# Nanobody mutations at the IAA19 PB1 domain

The target is the PB1 domain of the auxin-responsive protein IAA19 from Arabidopsis thaliana.

Target sequence: LGYVKVSMDGVPYLRKMDLGSSQGYDDLAFALDKLFGFRGIGVALKDGDNCEYVTIYEDKDGDWMLAGDVPWGMFLESCKRLRIMKRSD

Starting nanobody binder, numbered sequentially: QVQLQESGGGLVQAGGSLRLSCAASAALSDLRSVGWYRQAPGKERAAAAAATRFGKTVAADSVKGRFTISRDNAKNTVYLQMNSLKPEDTAVYYCAATLFSSVSYEYWGQGTQVTVSS

Here is the predicted structure of the unmutated complex.
């Protein structure tokens, strides 16, 4: 349950964050916005279909999942890394 | 508003199986996620299994390999197949769901009691 790497499309660096310090998806949303300069990532996490970015994560099985689609506790147990991915619509 | 109705709980011997059903009043495709929580005596409610709108299923480590969540979109029903039941699985099991406008589960059924005897 240490840190995870977080990438964002269009940003040339990775960040790390400690998921264990977040108390749920609301905290995660705020933390992601802080890591990448408040670029609307928190709004995208909560209301994904209407936003330029989606937040996805790789689980223990190698599958990519939408953050917010599973209960927080299961997300914590399974998340290997996060990617804030730009929609290609 | 989404209404959820659980059924299928009861008393079962350790090692046995039970299948819970959760009927939803809205199309399952309109839900961001639907899942099963359980609350054992003296403990906080915890997620047991969930299904995403894209068909991926997840389960808590304590039930992985024994519990399988599935959905029947035509019947707007989510199932929890519980196998190899243990006394520690004794709990009230709740069906819960969230909509696209929320990342928190806000719709809950009334719960169904599952009791596993040794």
């Amino acid at each position: 349950l240490g840190y995870v790497k977080v990438s964002m499309d269009g940003v040339p660096y990775l960040r790390k964050m400690d998921l264990g310090s977040s108390q749920g998806y609301d905290d995660l949303a705020f933390a992601l916005d802080k890591l990448f300069g408040f670029r609307g990532i928190g709004v995208a996490l909560k209301d994904g279909d209407n936003c330029e970015y989606v937040t996805i994560y790789e689980d223990k099985d190698g599958d990519w999942m939408l953050a917010g689609d599973v209960p927080w506790g299961m997300f914590l147990e399974s998340c290997k890394r996060l990617r804030i991915m730009k929609r290609s619509d | 508003q989404v209404q959820l109705q659980e059924s299928g709980g009861g008393l079962v011997q350790a090692g046995g199986s039970l299948r819970l059903s959760c009927a939803a009043s809205a199309a399952l495709s309109d839900l961001r996620s639907v899942g099963w929580y359980r609350q054992a005596p003296g403990k906080e409610r915890a997620a047991a299994a969930a299904a995403t709108r894209f068909g991926k299923t997840v389960a808590a480590d304590s039930v992985k390999g024994r519990f399988t969540i599935s959905r029947d979109n035509a019947k707007n029903t989510v199932y929890l197949q519980m196998n190899s039941l243990k006394p520690e699985d004794t709990a009230v099991y709740y069906c819960a769901a969230t909509l696209f406008s929320s990342v928190s589960y806000e719709y809950w059924g009334q719960g169904t009691q599952v009791t596993v005897s040794s």

Every complex here is a model, and every binding outcome is a prediction drawn from it, not a measurement.

## The CDR3 and CDR2 loops

What do S101R, S102G and V103Y do, where the binder's serines graze target K46 and its valine packs against Y25 and K46? The trial is predicted to be neutral. R101 pairs with target D49 and Y103 hydrogen-bonds to D26, yet these contacts bring no net gain.

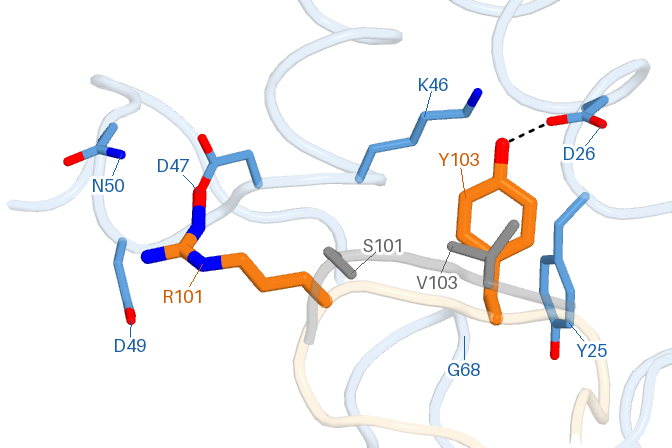
V103Y and S101R near target Y25, D26, K46 and D49, with old side chains gray, new ones orange and target residues blue. The close-ups each come from a single predicted structure, whose polar contacts are dashed; the discussion ignores those that don't recur across predictions.

What about R53E, K56W, A59Y and F100M? Binder R53 forms a salt bridge with target D49, and K56 with D59 and D63, while A59 and F100 make only glancing contact. The variant is predicted to bind far worse and has no reliable pose. Removing positive charges and adding a negative one probably suits this acidic surface poorly.

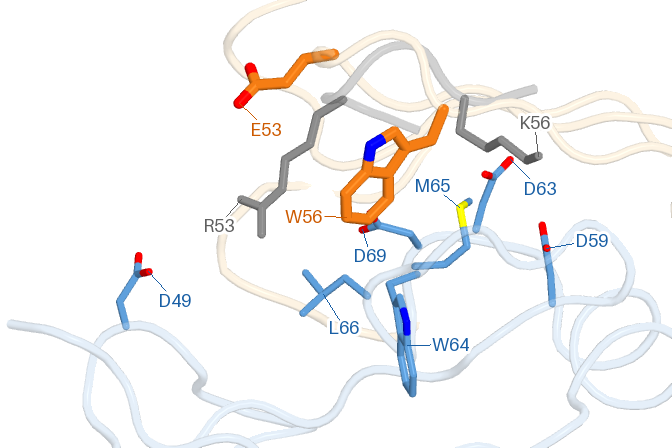
K56W and R53E near target D49, D59 and D63.

How do A59I, S101R and S102G fare, replacing light touches on target M74 and K46? The calculation has no preference. R101 and G102 hydrogen-bond to the target backbone at L45 and G68, but binder R32 and V103 lose contacts, perhaps cancelling the gain.

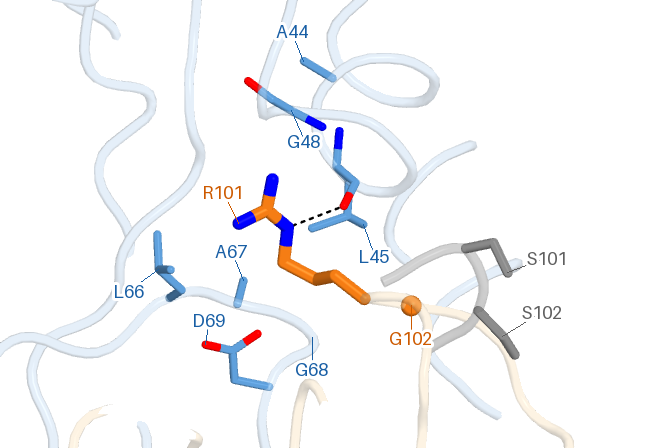
S101R and S102G near target L45 and G68, with the old binder overlaid on the new pose.

Suppose T52R and F100H replace a threonine resting on target D69 and a phenylalanine skimming K46, D47 and D49? This pair is expected to reduce affinity. No dependable pose emerges; arginine may be too long for position 52, despite the nearby acid.

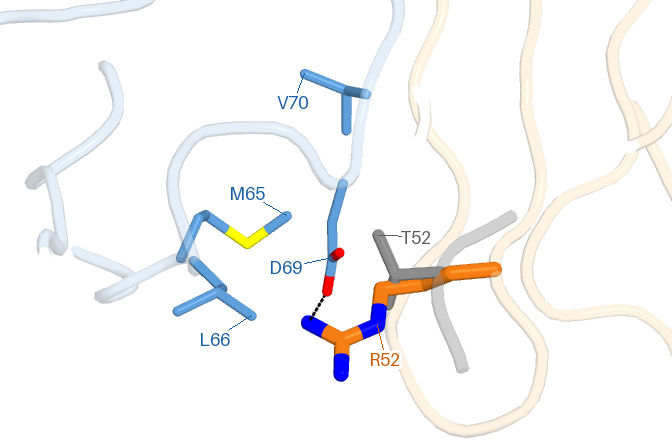
T52R near target M65 and D69.

What follows from R53K, K56S, A59E and S102T, which alter both CDR2 salt-bridging residues and weak contacts with target M74 and K46? The result is inferior by the score, and the starting design remains the running best. The pose is uncertain, but reduced positive charge is again a plausible cause.

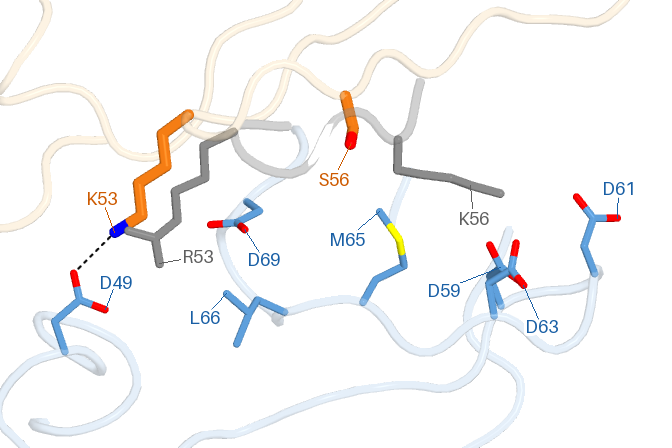
K56S and R53K near target D49, D59 and D63.

## Around target D69, P71 and M74

Binder A50 and Y105 both lie against target P71, so what happens with A50W and Y105L? The pair is predicted to bind better and becomes the running best. W50 covers target V70, P71 and M74 and hydrogen-bonds to the D69 backbone, while L105 makes no lasting contact. The broad indole probably fills a hydrophobic patch that alanine only begins to cover, though neither mutation is tested alone.

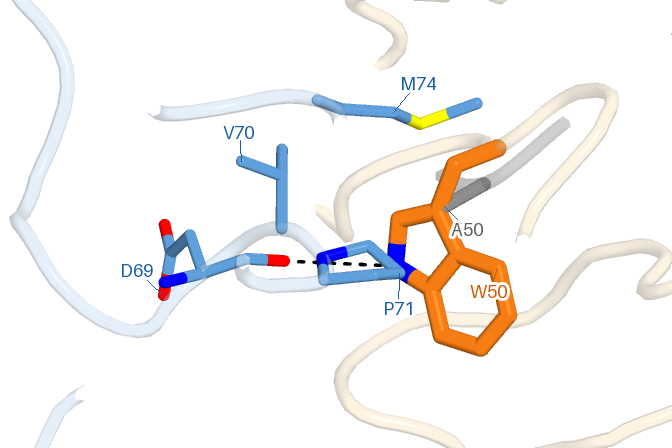
A50W near target D69, V70, P71 and M74.

Now what of V58A, S102G and V103Y, with V58 on target M74, S102 free, and V103 on Y25 and G68? Predicted affinity holds about level. Y103 adds hydrogen bonds to the target backbone at L45 and K46, possibly offset by the looser fit of A58.

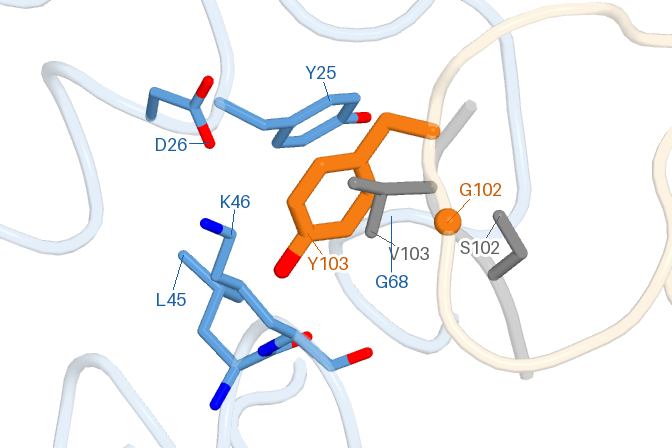
V103Y and S102G near target Y25, L45, K46 and G68.

Binder R32 pairs with target D69, S33 brushes it, and W50 spans the hydrophobic patch: how do R32Y, S33L and W50F compare? They are strongly disfavored by the calculation, which finds no trustworthy pose. These side chains can form neither the salt bridge nor the indole hydrogen bond, so the loss of polar anchors at D69 may be responsible.

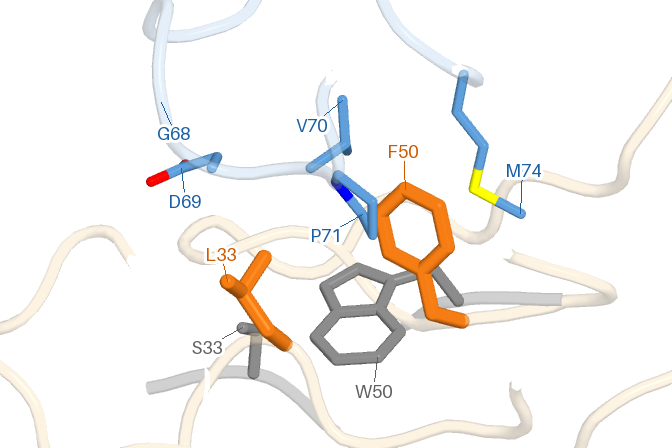
W50F and S33L near target D69 and P71, with the variant overlaid on the earlier design's pose.

What comes of T52I, S101A and S102K, when of the old residues only T52 holds a contact, with target D69? The set is predicted to be neutral. I52 also reaches target M65, but W50 loses its hydrogen bond and its contact with V70, suggesting an even trade.

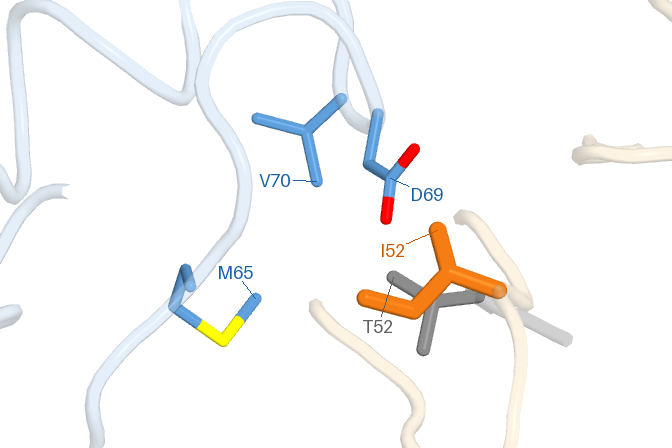
T52I near target M65, D69 and V70.

And R32K, K56W, V58Y and A59W, where R32 pairs with target D69, K56 pairs with D59 and D63, and the other two face M74? These are expected to reduce affinity sharply. With no credible pose, one can only suspect crowding by the aromatic rings and the loss of the K56 charge.

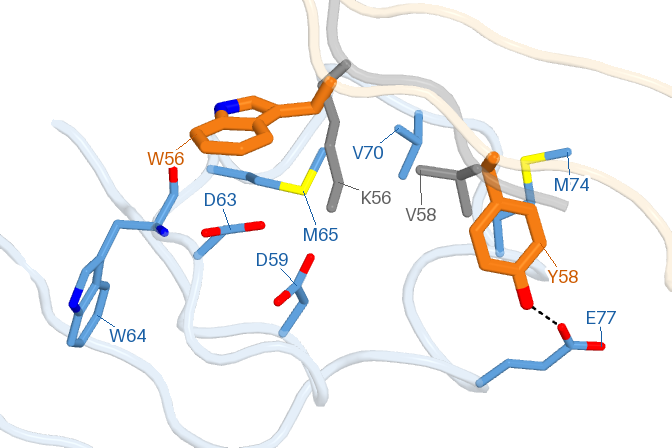
K56W and V58Y near target D59, D63, M65 and M74.

## CDR3 and the target's L45–K46 segment

Binder S102 and L105 have no stable target contacts, so do S102G and L105F matter? Predicted binding is essentially unchanged. G102 makes a backbone hydrogen bond with target K46, apparently worth little here, and F105 finds no steady partner.

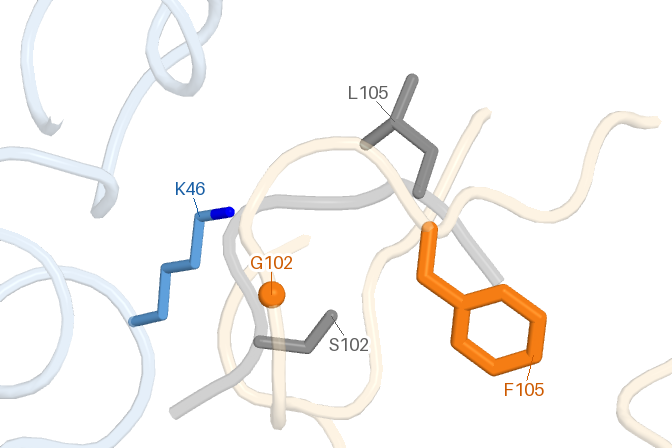
S102G and L105F, with target K46.

What if L105F comes with S101R instead, at another position without a firm contact? The score again rates the variant about equal. R101 hydrogen-bonds to the target backbone at A44, L45 and A67, perhaps merely replacing bonds to water.

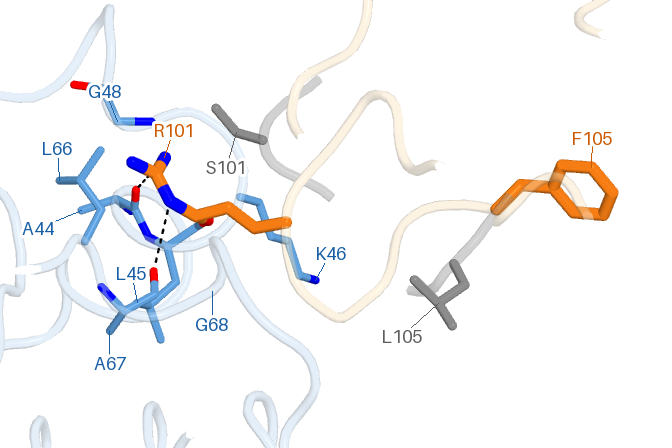
S101R and L105F with target A44, L45 and A67, the old binder overlaid on the new pose.

Where do W50F, V58N and V103R lead, given that W50 and V58 meet target M74 and V103 meets Y25 and G68? They are predicted to be deleterious, and the pose is unresolved. A smaller ring and polar replacements for both valines plausibly weaken hydrophobic packing.

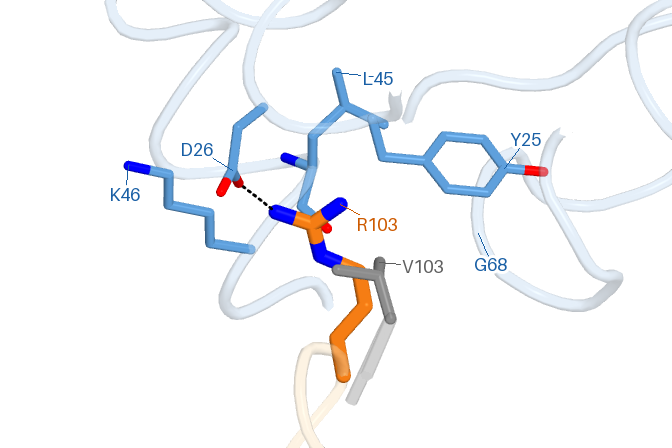
V103R near target Y25, K46 and G68.

What does combining A59I, S101R and V103Y do, with A59 grazing target M74, S101 free, and V103 on Y25 and G68? The combination is expected to enhance affinity and becomes the running best. Y103 packs against target Y25, L45, K46 and G68, and hydrogen-bonds to D26 and the G68 backbone; I59 and R101 make only slight contact. Tyrosine looks like the main contributor, but it appears in two neutral trials, so its value seems to depend on context.

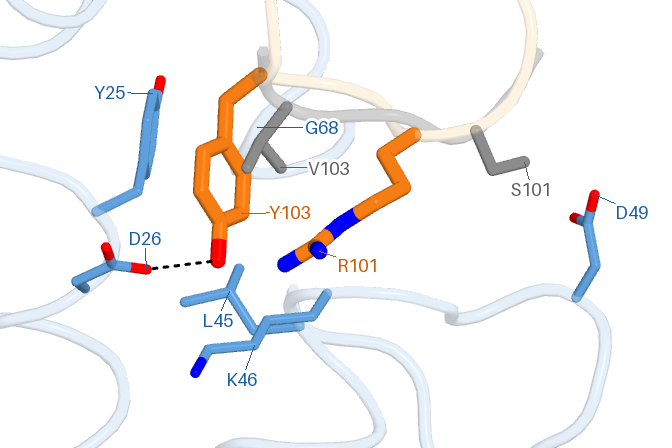
V103Y and S101R near target Y25, D26, K46 and G68.

## CDR2 and CDR3 together

How does the binder respond to D30S, W50A, I59A and S102G? D30 is free, W50 covers target V70, P71 and M74, I59 skims M74, and S102 rests on G68. It is predicted to bind worse. A50 keeps only P71, and Y103 loses Y25, D26 and G68. Both aromatic anchors weaken, which likely outweighs a new salt bridge from R101 to target D69.

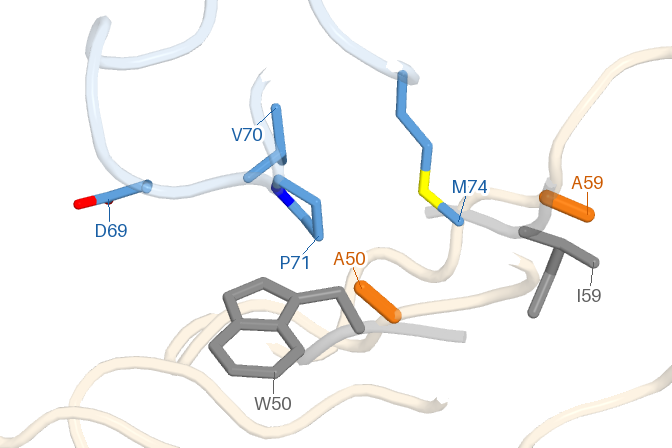
W50A and I59A near target V70, P71 and M74.

What about R53I, K56S, R101G and Y103F, where R53 and K56 pair with target aspartates, R101 grazes K46, and Y103 bonds to D26? The calculation disfavors them. F103 still packs but has no hydroxyl to offer target D26, and the salt bridges from positions 53 and 56 vanish. These losses probably exceed the value of new backbone bonds from R32 and G101.

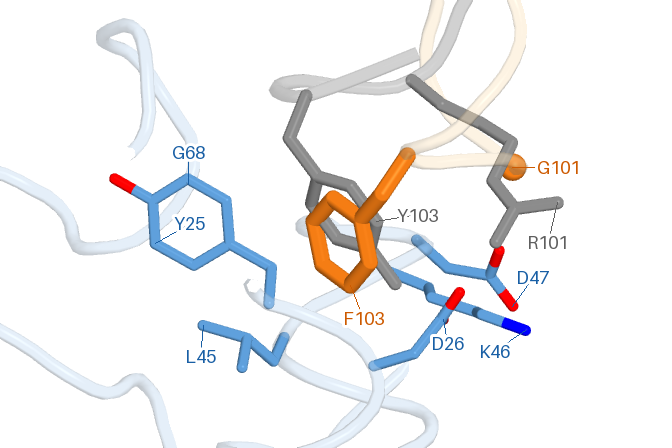
Y103F and R101G near target Y25, D26 and K46.

What do V58A, T98G, S102G and L105F bring, when V58 touches target M74, S102 touches G68, and the others have no steady contact? The variant is superior by the score and becomes the running best. F105 now packs on target V70 and P71, G102 bonds to the K46 backbone, and A58 keeps M74, though W50 loses its hydrogen bond and K56 its bridge to D59. Only T98G is untried in earlier trials. It makes no stable contact itself but may let CDR3 settle differently, a possibility this trial cannot isolate.

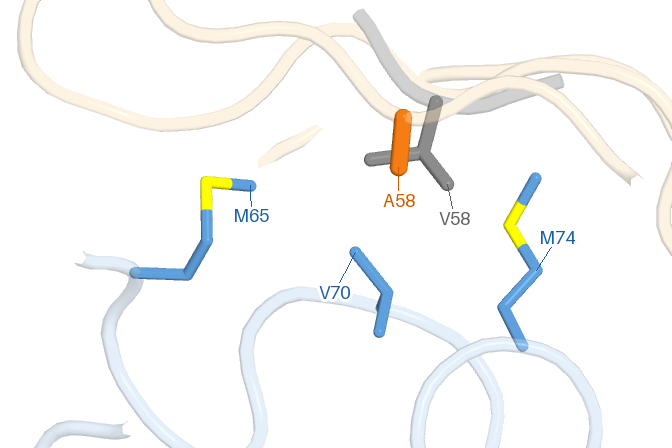
V58A near target M65, V70 and M74.

## The whole interface

The best design overall carries A50W, V58A, A59I, T98G, S101R, S102G, V103Y and Y105F. It is predicted to bind far better than the start, with moderate confidence in the modeled interface.

Final sequence: QVQLQESGGGLVQAGGSLRLSCAASAALSDLRSVGWYRQAPGKERAAAAWATRFGKTAIADSVKGRFTISRDNAKNTVYLQMNSLKPEDTAVYYCAAGLFRGYSFEYWGQGTQVTVSS

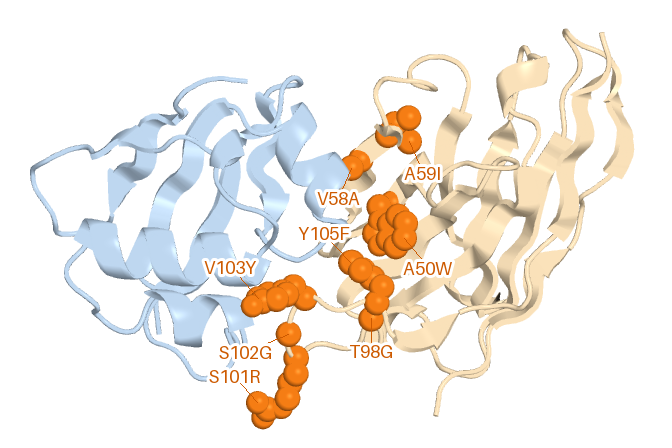
The final complex, with the target pale blue, the binder pale orange and side chains that differ from the start as orange spheres.

The predictions favor aromatic cover for the target's V70, P71 and M74, with tryptophan at binder position 50 and, in the final context, phenylalanine at 105. Alanine suffices at 58. At 103 they favor tyrosine, whose ring lies against target Y25, L45 and K46 while its hydroxyl reaches D26.

Around the target's acidic surface, they favor keeping binder R32, R53 and K56. Every trial replacing one of these is predicted to bind worse, although always alongside other mutations. In the final model R32 bonds to the target's G68 backbone, R53 pairs with D69, and K56 packs on M65. Positions 101 and 102 tolerate varied side chains, and extra hydrogen bonds there do not reliably help.

The calculations argue against shrinking W50, stripping positive charge from CDR2, crowding positions 56 to 59 with aromatic rings, or placing arginine at 52 or 103, though each warning rests on grouped mutations.